# Fitting a nanobody to a basic site on a MarR family regulator

A surface rich in lysine and arginine poses a double problem: the charged tips need polar partners or water, while the long stems offer nonpolar surface to cover. This site, on a MarR family winged helix-turn-helix transcriptional regulator from Akkermansia muciniphila, set such residues beside an aromatic patch.

Target sequence: MSKESVNIHVNNYCQLRDKQYAVYTEYARKHGLTTKELFILDIIYFAQDGCTQAGICERLSATKQTVSAAIKKFWKLGYLSFEESKTDRRIRLIRFTAAGKEYVERIIPLPRRRKTTPWRN

Starting nanobody: DVQLVESGGGSVQAGGSLRLSCAASGRTDDTVDMAWFRQAPGKEREFVVAINWRTGSTSYADSVKGRFTISVDNAKDTVYLQMNSLKPEDTAVYYCAAVTIAADNYDDAEYWGLGTQVTVSS

The predicted pose of the binder on its target:
């Protein structure tokens, strides 16, 4: 692949990424969420074995403070619970409660809920 | 700030029982779990048990399961650890810990007590 061909692909990706981000930002705003909050909910929703705040931080390149604040918000709303990891009982995994799952499924569009690849950059 | 005070430690013969208490004052809404850890001299601190304040859901280390029981008294903001069938290997300083929403791991608890000594002799 030539340098010119790689540069064209990178530019097309950046334009598509920006358009997708703007759509997600407007969608999050309509639901009273920040874009980061929307992405955090999405990660938790598709994490079949649960997830950690450190894992969310890594995936979103978000600060621990930003992720922790969002988790605390949704936990206070009754949407999140913590469960021990089956492989290391010291690790606390984040999961949705029944109420949290109902809430997030009103927000995450049905086509995304049925796909196996939740987010693409 | 959360302040944690352990009590109930002491010396007991193998096969005996002890009950530890941890009084938690100033507990905030974002305290999710309470945990007990222990540390023997020259060894690393190890996880013993945790309990969720709201649900009573528990997590036990394999080495103590079936012998130790954790419970909470929400009215007194106090956590208890009933230790039965004690072994010399259980000899350690036992620490109470308060685990907030910010932690992924019980070892990352923000608040710790000063500990209470448990000694189990042969």
């Amino acid at each position: 692949m030539s340098k010119e061909s790689v540069n064209i692909h990178v530019n097309n990706y950046c334009q598509l990424r920006d358009k997708q981000y703007a759509v997600y930002t407007e969608y999050a705003r309509k639901h009273g969420l920040t874009t980061k909050e929307l992405f955090i909910l999405d990660i938790i929703y598709f994490a079949q074995d649960g997830c950690t705040q450190a894992g969310i931080c890594e995936r979103l390149s978000a600060t621990k403070q930003t992720v922790s604040a969002a988790i605390k918000k949704f936990w206070k709303l009754g949407y999140l619970s913590f469960e021990e990891s089956k492989t290391d009982r010291r690790i606390r995994l984040i999961r949705f409660t029944a109420a949290g799952k109902e809430y997030v499924e009103r927000i995450i569009p049905l086509p995304r809920r049925r796909k196996t690849t939740p987010w693409r950059n | 700030d959360v302040q944690l005070v352990e009590s109930g430690g002491g010396s007991v013969q193998a096969g005996g029982s002890l009950r530890l208490s941890c009084a938690a004052s100033g507990r905030t809404d974002d305290t999710v779990d309470m945990a007990w850890f222990r540390q023997a001299p020259g060894k690393e601190r190890e996880f013993v048990v945790a309990i969720n304040w709201r649900t009573g859901s528990t997590s036990y280390a394999d080495s103590v399961k079936g012998r130790f029981t954790i419970s909470v008294d929400n009215a007194k903001d106090t956590v208890y650890l009933q230790m039965n069938s004690l072994k010399p290997e259980d000899t350690a300083v036992y620490y109470c810990a308060a685990v907030t929403i910010a932690a992924d791991n019980y070892d990352d608890a923000e608040y710790w007590g000063l500990g209470t000594q448990v000694t189990v002799s042969s």

Nothing was measured at the bench; structures and binding effects alike were computed predictions. Numbering runs sequentially along each chain, without an antibody scheme.

Initially, the binder's Asp30, Asp33, Asp62 and Asp107 paired with target Lys72, Arg92, Arg89 and Arg90, respectively, while its Ile101 lay against target Trp75 and Phe82. Each mutant was made from, and compared with, the best nanobody so far, the incumbent.

## Asp104 to Tyr

With Asp104 to Tyr in place, predicted binding fell sharply. This CDR3 aspartate had rested against target Thr52 and Gln53 and hydrogen-bonded to the backbones of Gln53 and Ala54. The mutant could not be placed reliably, but a bulky ring probably could not replace a compact carboxylate there.

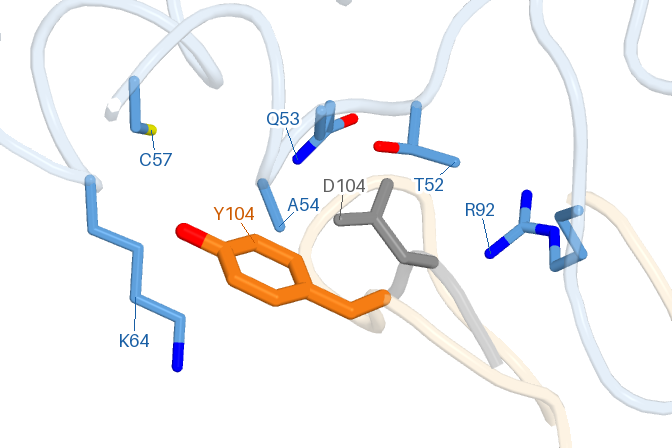
Asp104 to Tyr near target Thr52, Gln53 and Ala54, with the old side chain gray, the new one orange and target residues blue. Here and below, any dashes link polar atoms that lie close in one sampled model; only those that persist from model to model count as bonds in the text.

## Thr58 to Ala

With Thr58 to Ala, the modelled association seemed to hold. The CDR2 threonine had only grazed target Glu84, and alanine made no lasting contact, so little was apparently at stake. The incumbent stayed.

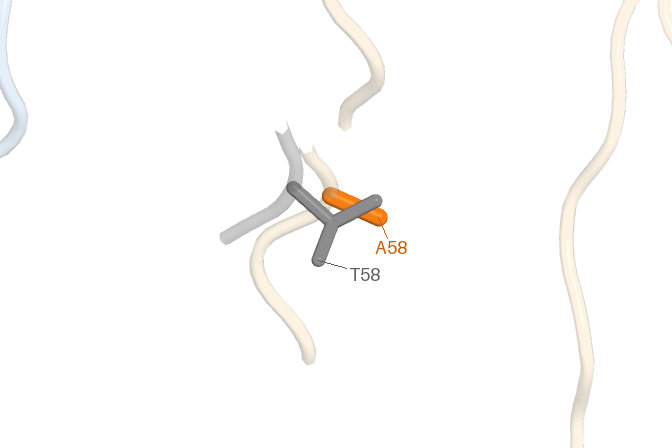
Thr58 to Ala, with no target residue near enough to draw.

## Ser59 to Tyr

Put simply, Ser59 to Tyr was predicted to leave the binder sticking much as before. In CDR2, a hydrogen bond to target Glu84 gave way to packing against Glu84 and Arg89, while binder Tyr60 and Asp62 lost their polar links to that arginine. Gains and losses may have cancelled, and serine was retained.

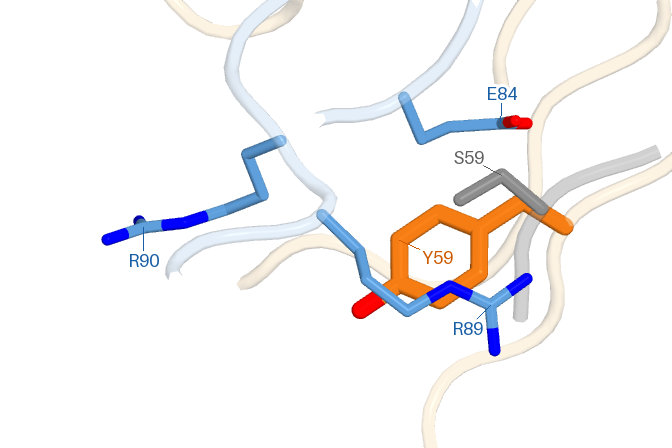
Ser59 to Tyr beside target Glu84, Arg89 and Arg90.

## Thr31 to Ile, Ile101 to Val, Ala102 to Ser and Tyr106 to Arg

This four-mutation form was predicted to grip far less tightly. Binder Thr31 and Ala102 had been marginal, whereas Ile101 had covered the aromatic patch and Tyr106 had lain against target Arg89, Arg90 and Arg92. Reduced packing or charge repulsion could have been responsible, but no dependable pose emerged and neither was tested alone.

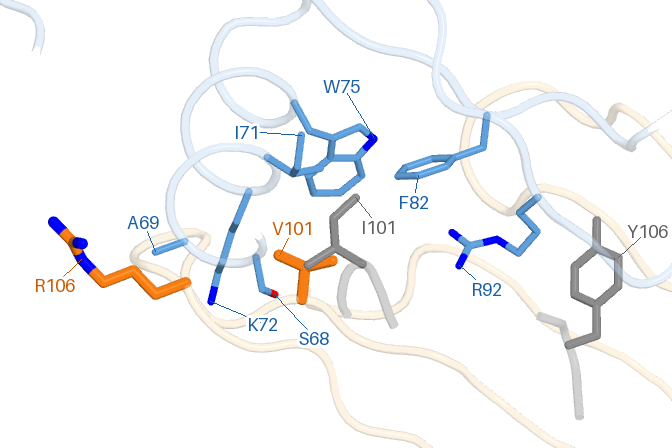
Ile101 to Val and Tyr106 to Arg, overlaid on the incumbent's pose, with target Trp75, Phe82 and Arg92.

## Asp104 to Ser and Tyr106 to Lys

With Asp104 to Ser and Tyr106 to Lys in place, computed binding dropped steeply, leaving no credible pose. The pair removed the carboxylate that had held the backbone of target Gln53 and Ala54, and put a positive charge where tyrosine had met three target arginines. Either could have hurt.

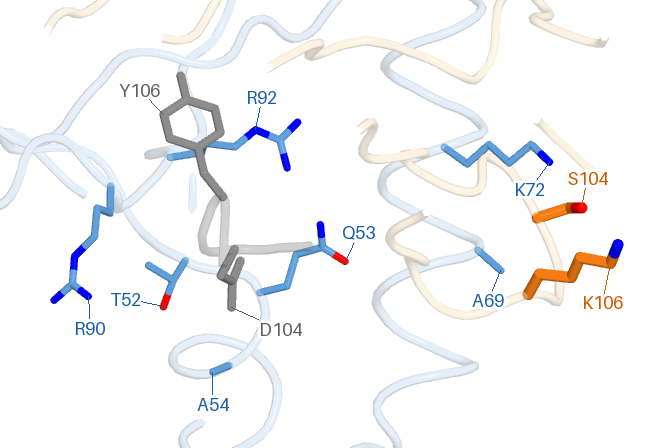
Asp104 to Ser and Tyr106 to Lys, overlaid on the incumbent's pose, with target Gln53, Ala54, Arg90 and Arg92.

## Thr100 to Ile and Ala103 to Asn

With Thr100 to Ile and Ala103 to Asn, the modelled association seemed to deteriorate. Both original residues had made backbone hydrogen bonds to target Arg92. New side chains might have reshaped CDR3, though the mutant's placement was too uncertain to tell.

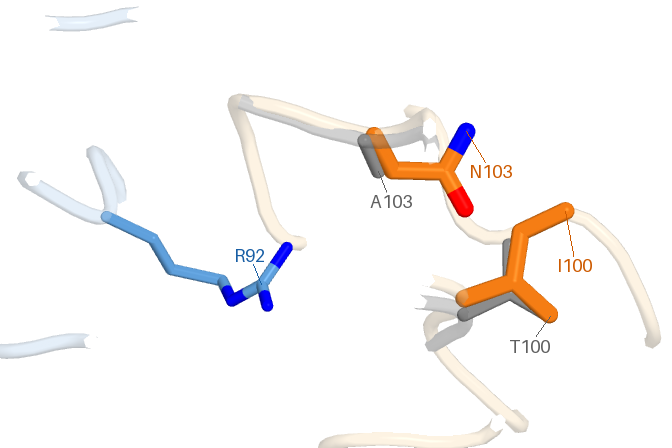
Thr100 to Ile and Ala103 to Asn near target Arg92.

## Asp30 to His and Thr100 to Gln

Asp30 to His with Thr100 to Gln made the binder stick less tightly in the prediction, without a settled pose. The CDR1 acid that had paired with target Lys72 was gone, but this mutant also shared the previous one's loss of binder Thr100, so the salt bridge could not be singled out.

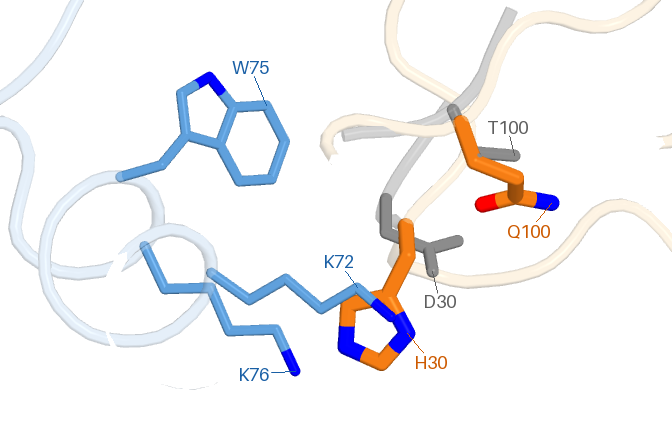
Asp30 to His and Thr100 to Gln with target Lys72, Trp75 and Lys76.

## Asn105 to Ser

The Asn105 to Ser form was predicted to grip more tightly and became the incumbent. Asparagine had simply leaned on target Arg90, whereas serine hydrogen-bonded to its backbone. The short hydroxyl side chain plausibly tied CDR3 more closely to this target loop.

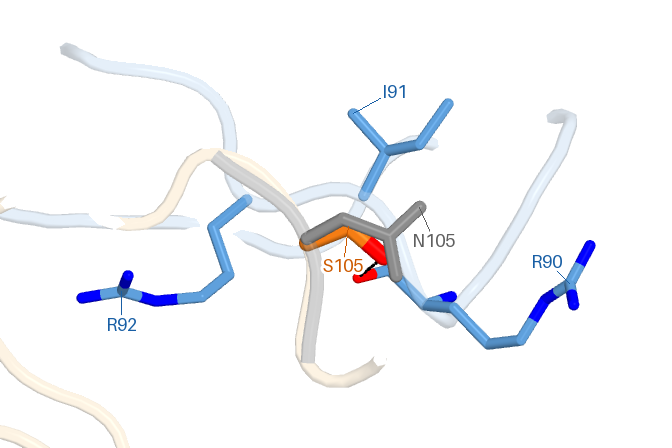
Asn105 to Ser beside target Arg90, Ile91 and Arg92.

## Val32 to Thr, Asp33 to Thr, Ser59 to Tyr and Tyr106 to Ser

With these four mutations in place, predicted binding fell heavily, and no reliable complex emerged. Binder Val32 had touched the aromatic patch, Asp33 had paired with target Arg92, and Tyr106 had covered target Arg90 and Arg92. Since Ser59 to Tyr alone had been neutral earlier, the other three were likelier culprits.

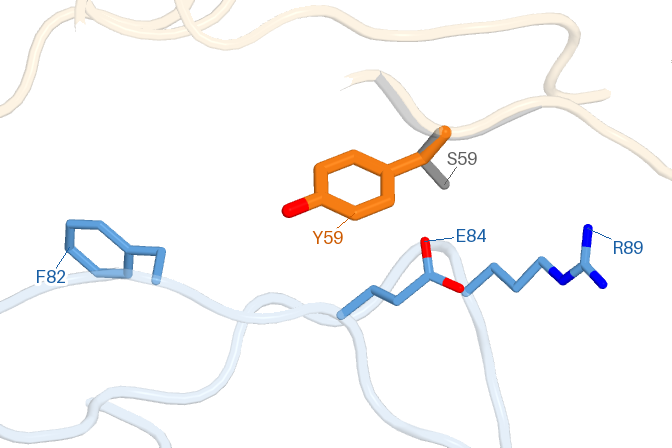
Ser59 to Tyr, overlaid on the incumbent's pose, with target Phe82, Glu84 and Arg89.

## Ser59 to Tyr, Thr100 to Trp, Ala103 to Tyr and Ser105 to Tyr

With these four aromatic substitutions, the modelled association seemed to deteriorate badly. The small residues they replaced had hydrogen-bonded to target Glu84, Arg90 and Arg92. Three new rings may have crowded CDR3, although there was no trustworthy pose to confirm it.

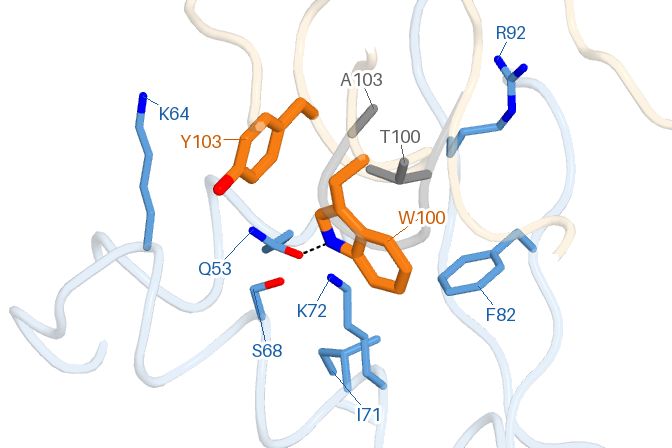
Thr100 to Trp and Ala103 to Tyr, with target residues including Gln53, Lys72 and Arg92.

## Ser105 to Arg and Tyr106 to Leu

Put simply, Ser105 to Arg with Tyr106 to Leu was predicted to make the binder stick more tightly, and both were kept. Arginine traded serine's hydrogen bond for a salt bridge to target Asp88 and packing on Ile91, despite approaching the positive Arg90. Leucine preserved tyrosine's backbone bond to target Arg90 and its packing on Arg90 and Arg92. The new contacts were arginine's, but neither mutation was isolated.

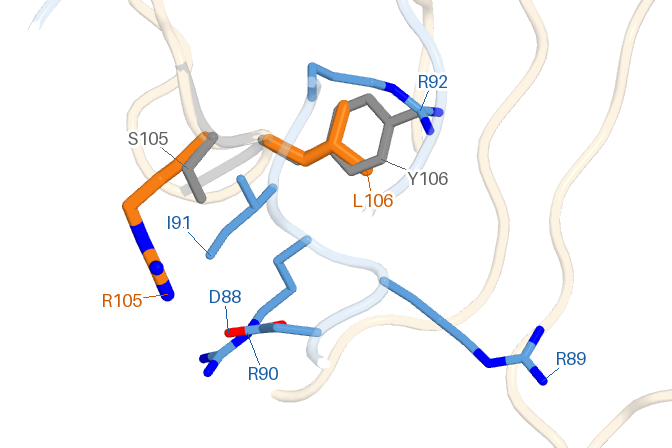
Ser105 to Arg and Tyr106 to Leu along target Asp88 through Arg92.

## Ser59 to Arg and Asp104 to Leu

The form carrying Ser59 to Arg and Asp104 to Leu was predicted to grip far less tightly and had no convincing pose. Serine's hydrogen bond to target Glu84 was forfeited, and leucine's side chain could not bond to the backbone of target Gln53 and Ala54. The earlier single mutation at binder Asp104 made the latter loss the stronger suspect.

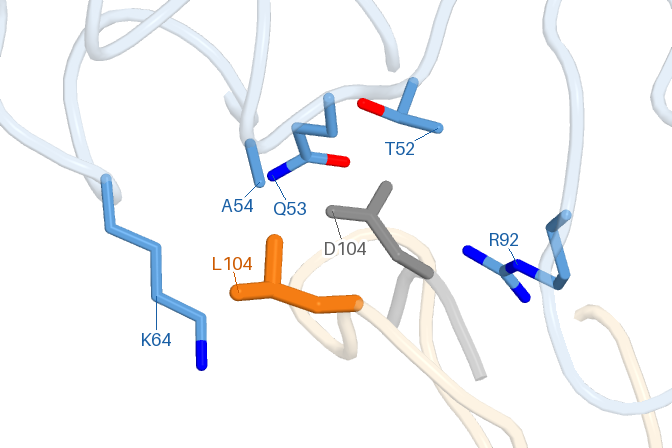
Asp104 to Leu near target Thr52, Gln53 and Ala54.

## Asp29 to Asn

With Asp29 to Asn in place, computed binding stayed about level. This CDR1 position lost its salt bridge to target Lys76 and merely brushed Trp75, but binder Asp30 picked up the lysine, perhaps compensating. The mutation was not adopted.

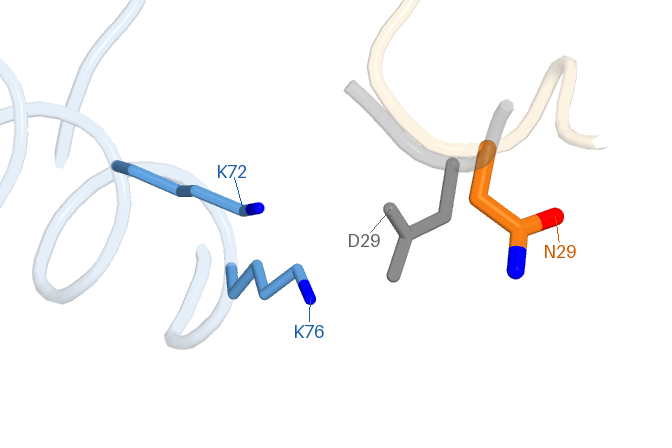
Asp29 to Asn near target Lys72 and Lys76.

## Arg54 to Met

With Arg54 to Met, the modelled association seemed to hold. The CDR2 arginine had rested on target Trp75, which methionine scarcely reached, suggesting that this contact contributed little. The incumbent stood.

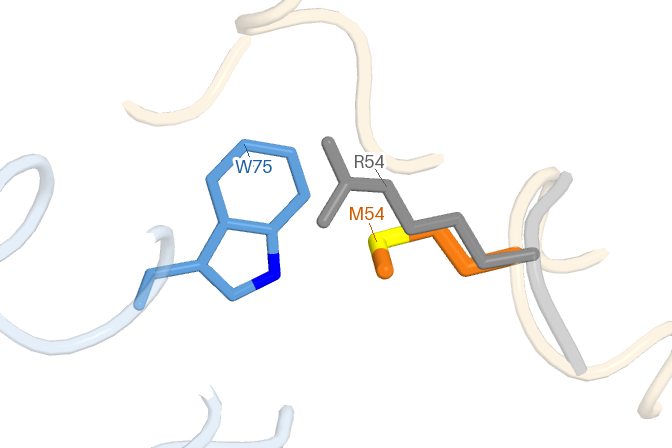
Arg54 to Met beside target Trp75.

## Trp53 to Ile, Thr58 to Ala, Ser59 to Tyr and Ala102 to Phe

Together, these mutations were predicted to make the binder stick more tightly, and all four were carried forward. Where alanine had skimmed the surface, binder Phe102 packed against target Ser68 and Lys72 and made a backbone hydrogen bond to Lys64. In CDR2, Tyr59 exchanged the bond to target Glu84 for packing on Arg89, Ala58 grazed that arginine, and position 53 still lacked a steady contact.

Elsewhere, binder Asp33 gained packing on target Arg92, and binder Asp62 lost its salt bridge. The phenylalanine's added coverage was an appealing explanation, but it was never tested alone.

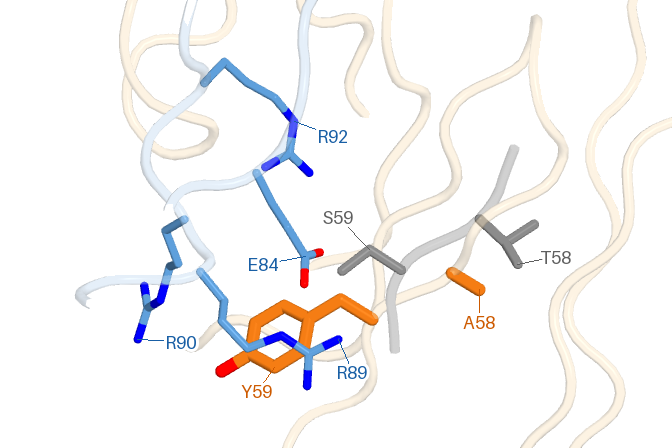
Ser59 to Tyr and Thr58 to Ala with target Glu84, Arg89, Arg90 and Arg92.

## Asp30 to Leu

The Asp30 to Leu form was predicted to grip more tightly and was kept. A salt bridge to target Lys72 became packing against the same lysine, and binder Ile101 regained a contact with target Ile71. Covering the lysine's stem may have been worth more than pairing with its charge.

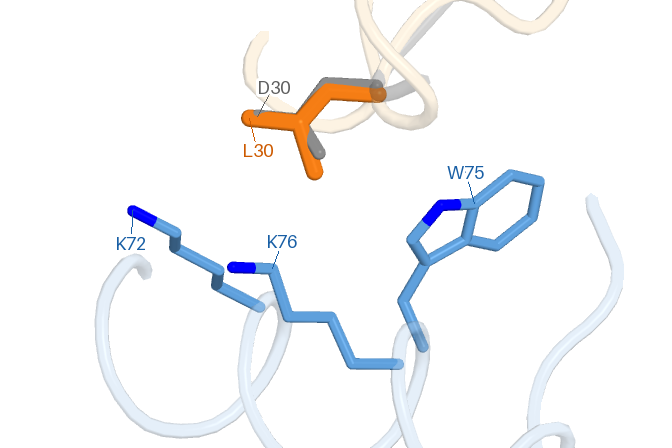
Asp30 to Leu near target Lys72, Trp75 and Lys76.

## What this target wanted

That last mutant was the best overall, with predicted binding far better than the start's and a confidently modelled interface.

Final nanobody: DVQLVESGGGSVQAGGSLRLSCAASGRTDLTVDMAWFRQAPGKEREFVVAINIRTGSAYYADSVKGRFTISVDNAKDTVYLQMNSLKPEDTAVYYCAAVTIFADRLDDAEYWGLGTQVTVSS

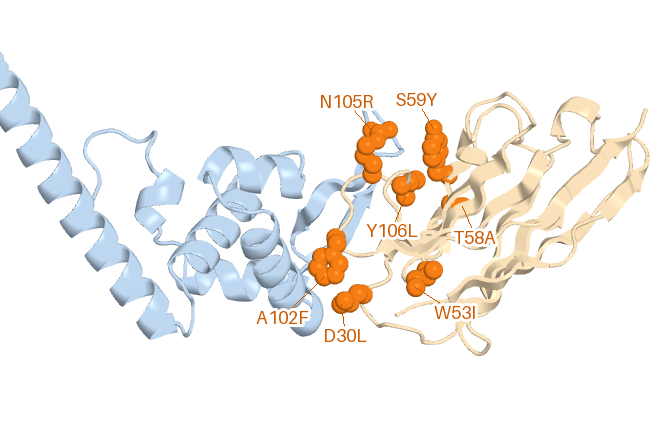
The final complex, with the target pale blue, the binder pale orange and side chains changed from the start as orange spheres.

The predictions favored an interface centred on CDR3, with Asp104 holding the backbone of target Gln53 and Ala54. Nonpolar binder residues covered the helix and aromatic patch: Leu30 and Phe102 on target Lys72, and Val32 and Ile101 on target Trp75 and Phe82. Binder Asp33, Asp107 and Arg105 paired with target Arg92, Arg90 and Asp88, respectively, while leucine or tyrosine at binder position 106 packed against the arginines. Binder positions 29, 54, 58 and 59 tolerated the single substitutions tried.

The predictions argued most clearly against replacing Asp104. They also disfavored losing Thr100, enlarging Ala103, or putting a basic or small polar residue at position 106, though these warnings came only from combined mutations.